We start with a nanobody of 115 residues, modelled against a ParB/Spo0J HTH domain-containing protein from Flavobacteriales. Every structure and binding outcome here comes from computation, not from measurement.

The target, which may be one domain of the full protein: MLKLDPIIQTGMRDAFISMGHGRAIINVLSSNEQLYIYEKVISENLSVRETEALVRSLKPEVKKDTFEKKIVLPNYLKIAKKELSEYLSSCVSINSSAANKGKVTIPFKNKKDFYRILNLLKSEK

The starting nanobody: QVQLQESGGGLVQAGGSLRLSCAVSGIIISTVSQYWYRQAPGKQRELVAIIKKDGSTRYADSAKGRFTISRDNTKNTVYLQMDNLKPEDTAVYYCNAFWERRFYWGQGTQVTVSS

Modelled complex:
């Protein structure tokens, strides 16, 4: 629900903050985070730009880059990722380029784990 | 544990005065800002007065010249002196402090101004 907290609405009405501040805050989904930002604007006399920067800095994901890559893996790689992860008992990741090229990354925790994974990969007929 | 406890509300005739108190525990009030809010029946909770960490104050237009926010750091208590009260000031008054990214609210104290 995209809604500005009622306390902040009355703060705008009574000119404790501007409509520009309200627009910067309204897209914050959590009422608690909205109220945090609102308090900072009032107590520190933040500008609208400073308020926008504060909004970005409080998101759980890193918003500094502003890019959100939705990596769309072909279906065969999604299936392979799951199957490899289960078989190797490792959090396998797969990165793919548009030309059906890519990398498979198999993390290991220690030397013993590395040799366990290596032996699974080298299994014989 | 952080707690805020308001007191000093009551019934008063228009033109009268009240002093609200807010006893704070769990926060040293000189390190953060404190706020008085009020909520009249059927209305949204609204900010009335601010005392900032540095001691500077700010008031809603409806309260300017009539209300004074202050604090006593030795008692860790915040006050709202309300003078020349009007029936429009009838509301539940809440004190509020902000600490560790959260607002903490008191339970509220009723102020009723009769004409």
């Amino acid at each position: 629900m995209l809604k500005l907290d009622p306390i902040i609405q009355t703060g705008m009405r009574d000119a404790f903050i501007s409509m520009g501040h309200g627009r910067a805050i309204i897209n914050v989904l959590s009422s608690n985070e909205q109220l945090y930002i609102y308090e900072k604007v009032i107590s520190e006399n933040l500008s609208v730009r400073e308020t926008e920067a504060l909004v970005r800095s409080l998101k759980p994901e890193v918003k500094k880059d502003t890019f959100e890559k939705k990596i769309v893996l072909p279906n065969y790689l999604k299936i392979a990722k799951k199957e490899l992860s289960e078989y190797l008992s490792s959090c396998v990741s797969i990165n793919s380029s548009a030309a059906n090229k890519g990398k498979v990354t198999i993390p290991f925790k220690n030397k013993k784990d590395f040799y366990r994974i290596l032996n699974l990969l080298k299994s014989e007929k | 544990q952080v707690q805020l406890q308001e007191s000093g509300g009551g019934l008063v005739q228009a033109g009268g005065s009240l002093r609200l108190s807010c006893a704070v525990s769990g926060i040293i009030i000189s390190t953060v800002s404190q706020y008085w809010y009020r909520q009249a029946p059927g209305k949204q909770r609204e900010l009335v007065a601010i005392i900032k960490k540095d001691g500077s104050t700010r008031y809603a237009d409806s309260a300017k010249g009539r209300f004074t926010i202050s604090r006593d750091n030795t008692k860790n208590t915040v006050y709202l002196q309300m003078d020349n009260l009007k029936p429009e000031d009838t509301a539940v008054y809440y004190c509020n402090a902000f600490w560790e990214r959260r607002f903490y609210w008191g339970q509220g104290t009723q102020v009723t101004v009769s004409s």

Numbering runs sequentially along each chain and follows no antibody scheme. The nanobody uses its framework as well as its CDR loops. Framework residues Tyr37, Gln44, Arg45 and Trp105 meet the target's helical Pro6, Ile7 and Thr10, while binder Glu46 forms a salt bridge with target Arg13, close to the like-charged Asp14. The binder's Leu47, Arg58 and Ala60 gather around Phe16 in a target loop. Its Tyr35 in CDR1, Ile50 and Lys52 in CDR2, and Phe98, Arg101 and Phe103 in CDR3 face a mostly helical stretch of the target, from Leu35 to Asn45.

Each step makes a mutation in the working design, the best binder so far, and is judged against it.

## Step 1: I50M

With I50M in CDR2, the nanobody is predicted to bind more tightly. The isoleucine rests against target Phe16 and Ile42, whereas methionine lies along Ile42 and Ser43. Its longer, unbranched chain may follow this helix more comfortably, although binder Arg58 gives up a hydrogen bond to the backbone of target Ala15. We carry Met50 forward.

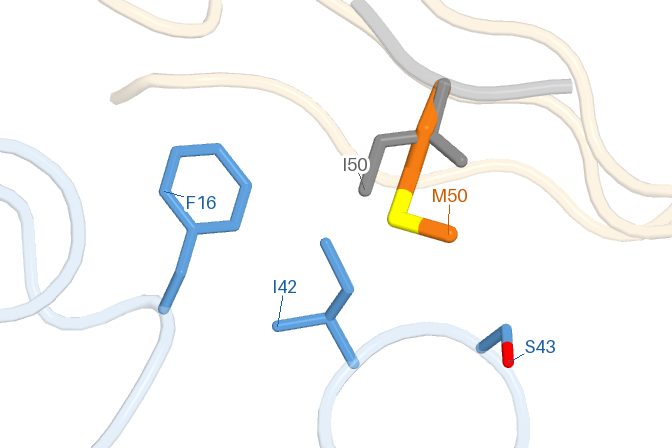
I50M beside target Phe16, Ile42 and Ser43, with the old side chain in gray, the new one in orange and target residues in blue. The close-ups each come from a single predicted structure, whose polar contacts are dashed; the discussion ignores those that don't recur across predictions.

## Step 2: F98L

F98L, in CDR3, underperforms in silico. Phenylalanine leans on target Tyr36 and Glu39, and leucine keeps only Tyr36. Other contacts reshuffle, including the loss of binder Arg45's backbone hydrogen bond to target Thr10. A broad ring probably covers this surface better, and Phe98 stays.

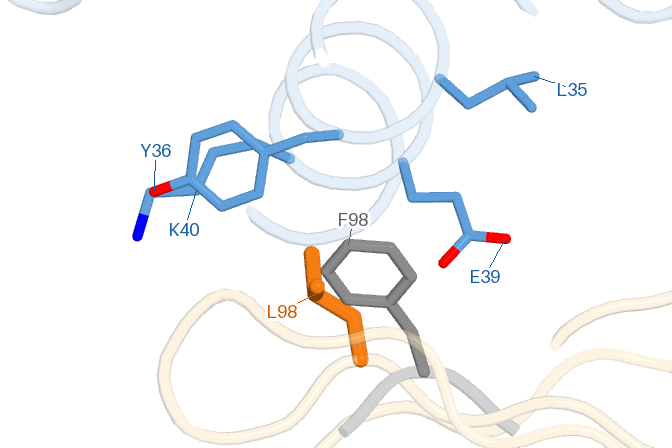
F98L with target Leu35, Tyr36, Glu39 and Lys40.

## Step 3: S33Y

In CDR1, S33Y is predicted to be severely damaging. The small serine only grazes target Glu39 and Ser43, and with tyrosine the model cannot place the binder reliably. There may be no room for a ring here, so we keep serine.

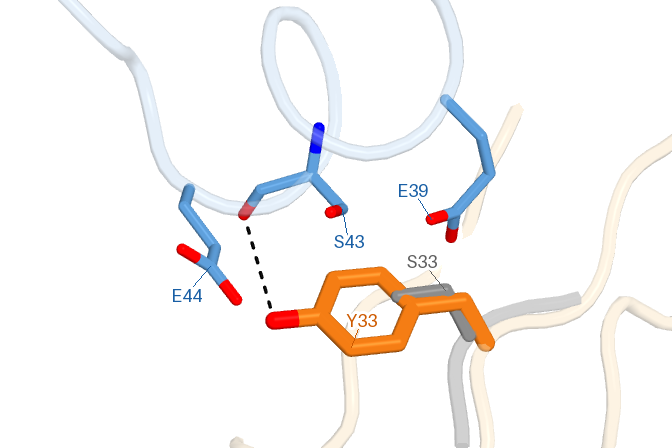
S33Y near target Glu39, Ser43 and Glu44.

## Step 4: R58M

Next comes R58M in CDR2, and predicted affinity is lower. Arginine both lies against target Phe16 and hydrogen-bonds to its backbone. Methionine preserves the nonpolar contact, but its side chain has no hydrogen-bond donor, which plausibly explains the cost. Arg58 remains.

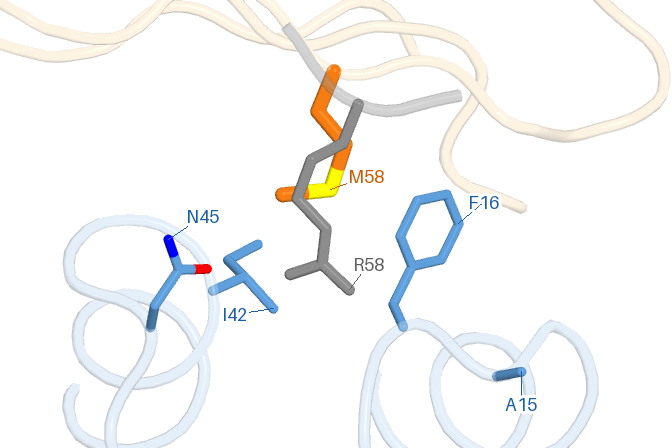
R58M among target Ala15, Phe16, Ile42 and Asn45.

## Step 5: F103L

The CDR3 mutation F103L is predicted to be tolerated, with essentially no change. The ring contacts target Leu35 and Glu39, while leucine merely brushes Leu35. Binder Phe98 now reaches that target leucine and may compensate. With nothing gained, the working design stands.

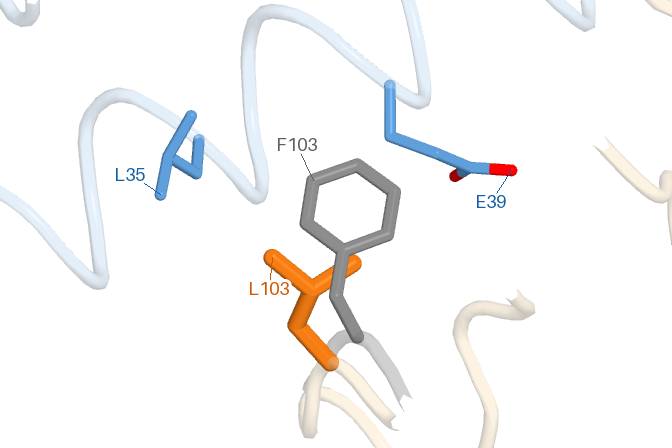
F103L next to target Leu35 and Glu39.

## Step 6: F98Y

F98Y makes the design less likely to bind, by the model. Both rings sit against target Tyr36 and Glu39, so the contacts do not explain the difference. Perhaps the added hydroxyl gives up water without finding a partner. We retain phenylalanine.

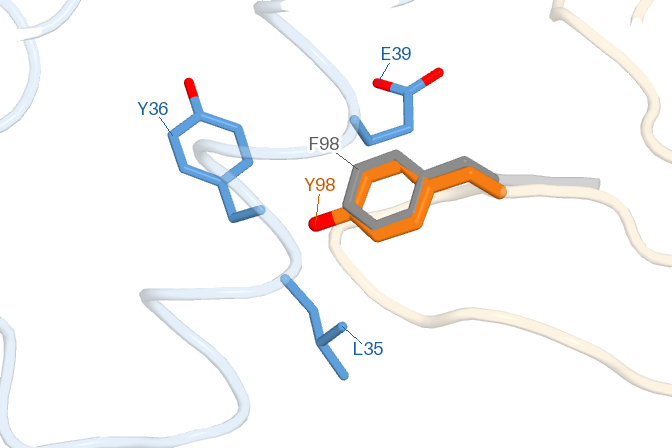
F98Y alongside target Leu35, Tyr36 and Glu39.

## Step 7: K52A

The K52A variant, in CDR2, is predicted to bind more weakly. Lysine lies against target Ser43, which alanine scarcely reaches. Binder Arg58 gains a hydrogen bond to the backbone of target Ile42, but that apparently cannot make up for the lost reach. Lysine stays.

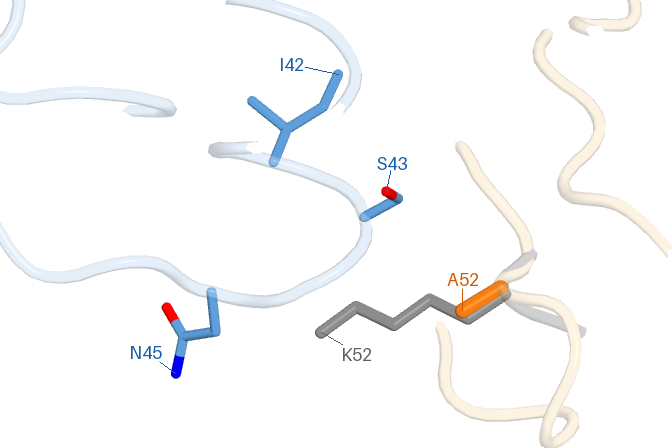
K52A with target Ile42, Ser43 and Asn45.

## Step 8: R58H

R58H underperforms the working design in silico and is set aside. Histidine loses arginine's hydrogen bond to the target Phe16 backbone and makes only glancing contact with that residue. Histidine can donate hydrogen bonds, but it seems too short to do so here.

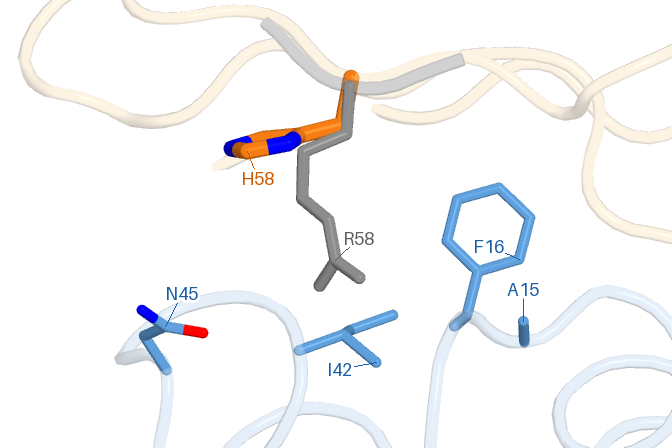
R58H near target Ala15, Phe16, Ile42 and Asn45.

## Step 9: R58Y

With R58Y, predicted affinity is far lower. Tyrosine still meets target Phe16, but the backbone hydrogen bond is gone. Pairing two aromatic residues appears a poor substitute for a flexible chain with a polar tip, and we keep arginine.

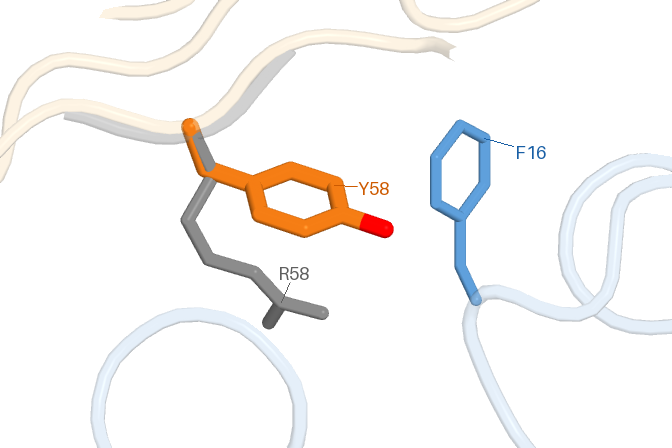
R58Y and target Phe16, with the old binder laid onto the new pose.

## Step 10: F103N

F103N is predicted to be advantageous. Asparagine gives up the ring's contacts with target Leu35 and Glu39, keeping just a light touch on Leu35, which binder Phe98 now engages. Leucine produces the same pattern without a gain, so contacts alone do not account for this. One possibility is that a small polar side chain suits a position left largely facing water. Asn103 joins Met50 in the working design.

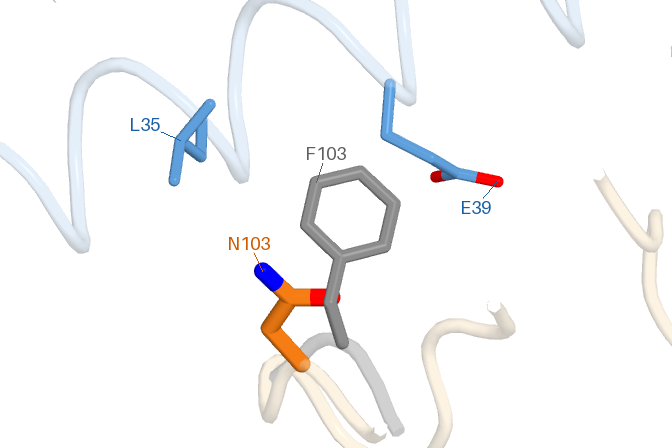
F103N beside target Leu35 and Glu39.

## Step 11: R58F

The R58F variant is predicted to bind much more weakly. Like tyrosine, phenylalanine touches target Phe16 without arginine's bond to its backbone. Binder Lys52 also loses its hydrogen bond to target Asn45, suggesting that a rigid ring disturbs more of CDR2. We leave this mutation behind.

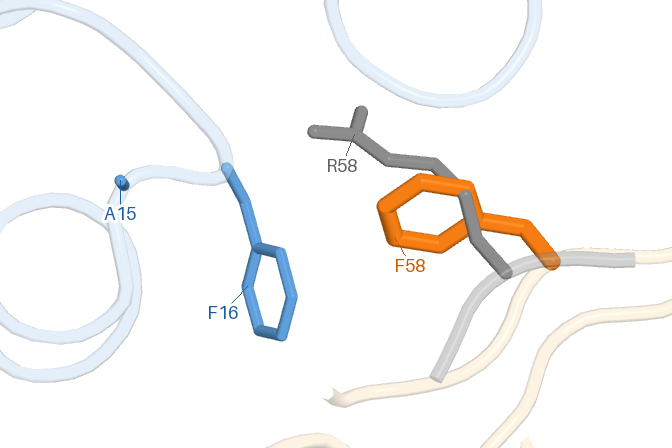
R58F with target Ala15 and Phe16.

## Step 12: Y59I

Y59I, in CDR2, leaves predicted affinity about the same. Tyrosine and isoleucine each make only marginal contact with target Phe16, so this side chain probably contributes little to the interface. The working design keeps Tyr59.

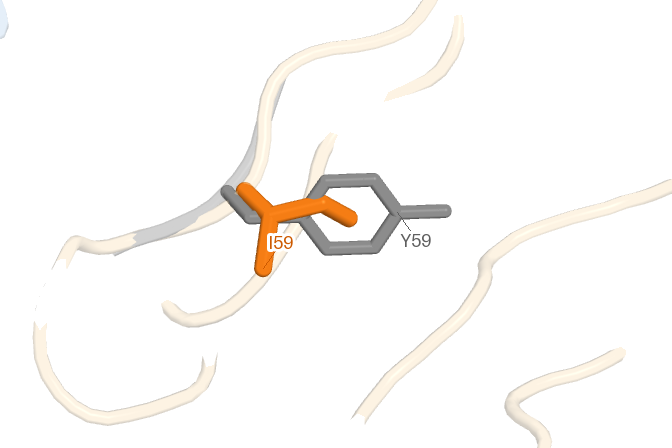
Y59I, with no target residue close enough to be drawn.

## Step 13: Y35F

Back in CDR1, Y35F is predicted to be damaging. Binder Tyr35 hydrogen-bonds to target Glu39 and nestles against both Glu39 and Ile42. Phenylalanine stays against Glu39 but loses the bond and Ile42. New hydrogen bonds from binder Ser33 to target Ser43, and from binder Tyr37 to Glu39, do not rescue it. The hydroxyl seems to matter, and we keep it.

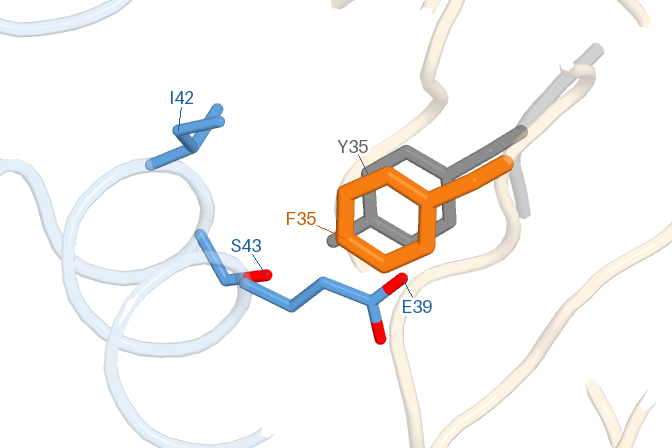
Y35F facing target Glu39, Ile42 and Ser43.

## Step 14: Y35L

Y35L underperforms by a wide margin in silico and is dropped. Leucine touches target Glu39 but has neither tyrosine's hydrogen bond nor its contact with Ile42. Binder Ser33 picks up a bond to Glu39, while binder Lys52 loses its bond to target Asn45. Removing the ring as well as the hydroxyl appears to worsen the fit.

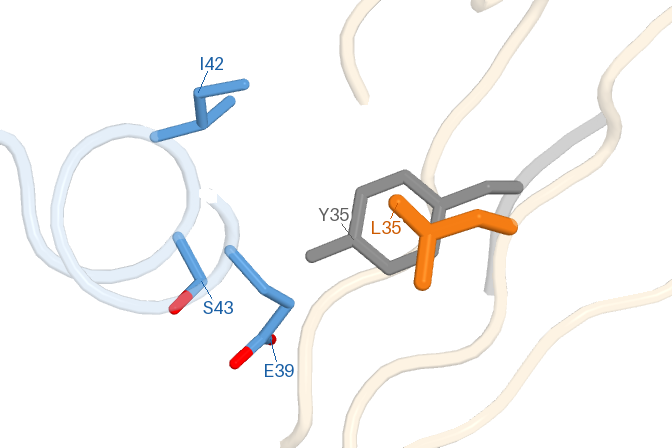
Y35L with target Glu39, Ile42 and Ser43.

## Step 15: Y35Q

For Y35Q, predicted affinity is lower. Glutamine only skims target Glu39 and misses Ile42. Binder Ser33 and Arg101 gain hydrogen bonds, but binder Lys52 and Arg58 lose theirs. Polarity alone does not seem to replace a hydroxyl held out on a rigid ring, so Tyr35 stays.

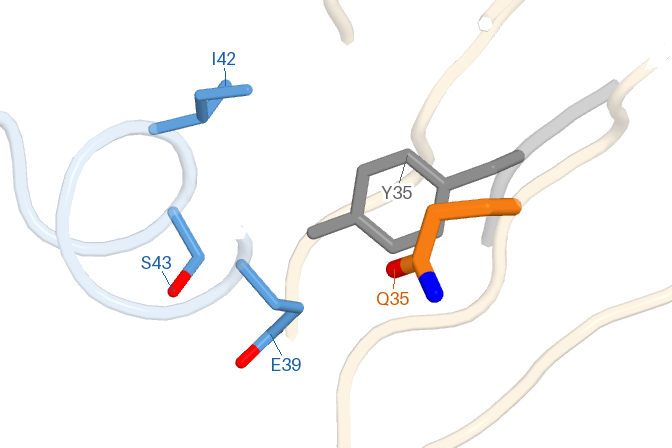
Y35Q near target Glu39, Ile42 and Ser43.

## Step 16: Y35D

Y35D leaves the nanobody far less likely to bind, by the model, and is not adopted. No dependable arrangement of the complex emerges. Aspartate would put a short, negatively charged side chain where tyrosine bonds to target Glu39, so repulsion on top of lost contact is a reasonable guess.

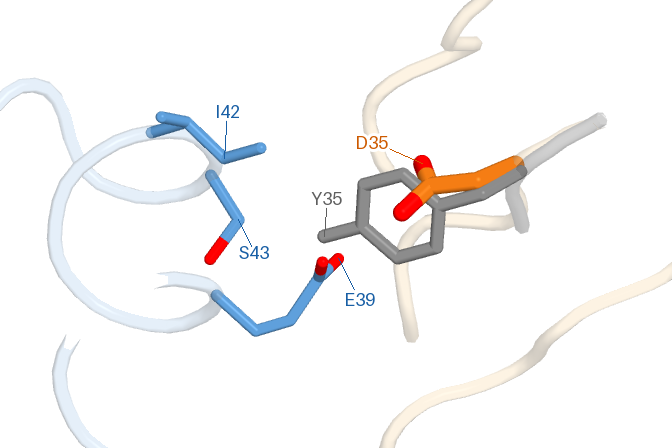
Y35D beside target Glu39, Ile42 and Ser43.

## Step 17: R58W

R58W is predicted to be highly damaging, and arginine remains. The binder's placement becomes too uncertain for us to read new contacts. Tryptophan may be too bulky and stiff for arginine's place beside target Phe16, in keeping with the tyrosine and phenylalanine results.

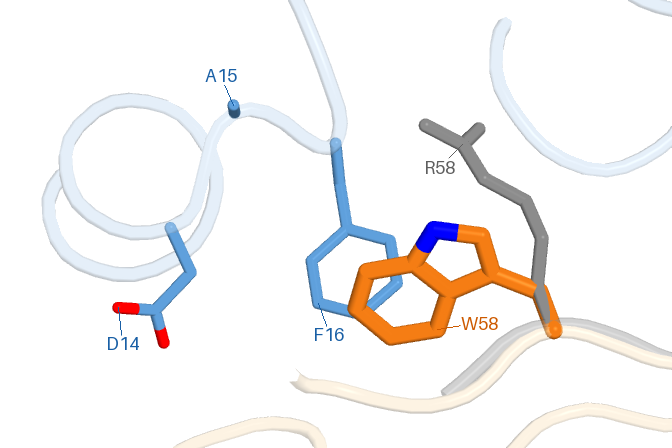
R58W with target Asp14, Ala15 and Phe16, the variant laid onto the earlier design's pose.

## Step 18: M50K

With M50K, the design is predicted to bind far more weakly. Methionine rests on target Ile42, whereas the lysine variant settles into no trustworthy position. The two side chains are similar in length, so the likely problem is burying a charge against a hydrophobic residue. We keep Met50.

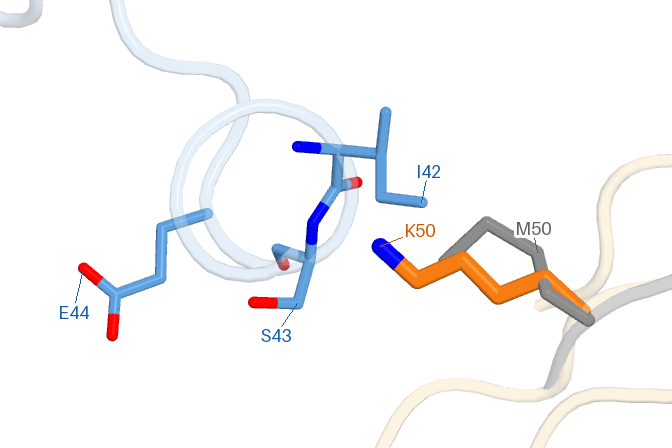
M50K with target Ile42, Ser43 and Glu44, the variant laid onto the earlier design's pose.

## What the target wants

The best design overall carries I50M and F103N. It far outperforms the starting nanobody in silico, and its interface is predicted with confidence.

Its sequence: QVQLQESGGGLVQAGGSLRLSCAVSGIIISTVSQYWYRQAPGKQRELVAMIKKDGSTRYADSAKGRFTISRDNTKNTVYLQMDNLKPEDTAVYYCNAFWERRNYWGQGTQVTVSS

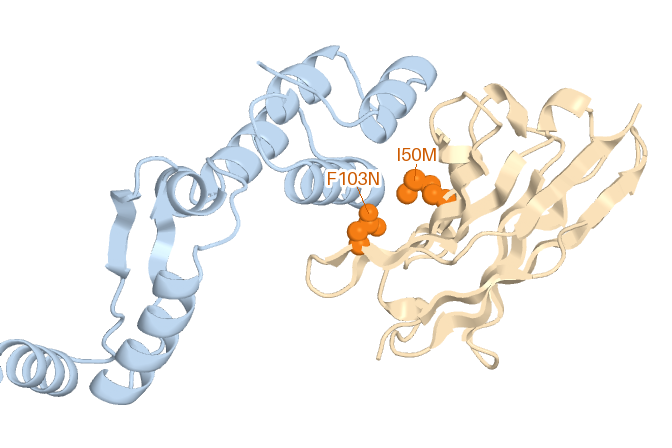
The whole final complex, with the target in pale blue, the binder in pale orange, and the side chains changed by I50M and F103N as orange spheres.

The predictions favor side chains that combine close contact with a well-placed hydrogen bond at two binder positions: tyrosine at 35, for target Glu39 and Ile42, and arginine at 58, for target Phe16 and its backbone. Every replacement tried at either site lowers predicted affinity.

Around these, they favor a flexible, uncharged methionine at binder position 50 against target Ile42, a long lysine at 52 reaching target Ser43 and Asn45, and a plain phenylalanine ring at 98 across target Leu35, Tyr36 and Glu39. Binder position 103 does better with a small polar asparagine than with either hydrophobic residue, and position 59 accepts isoleucine. The framework contacts with target Pro6, Ile7, Thr10, Arg13 and Phe16 persist, though no step tests them directly.

Above all, the predictions argue against large aromatic rings at binder positions 33 and 58, leucine or a negative charge at 35, and a positive charge at 50.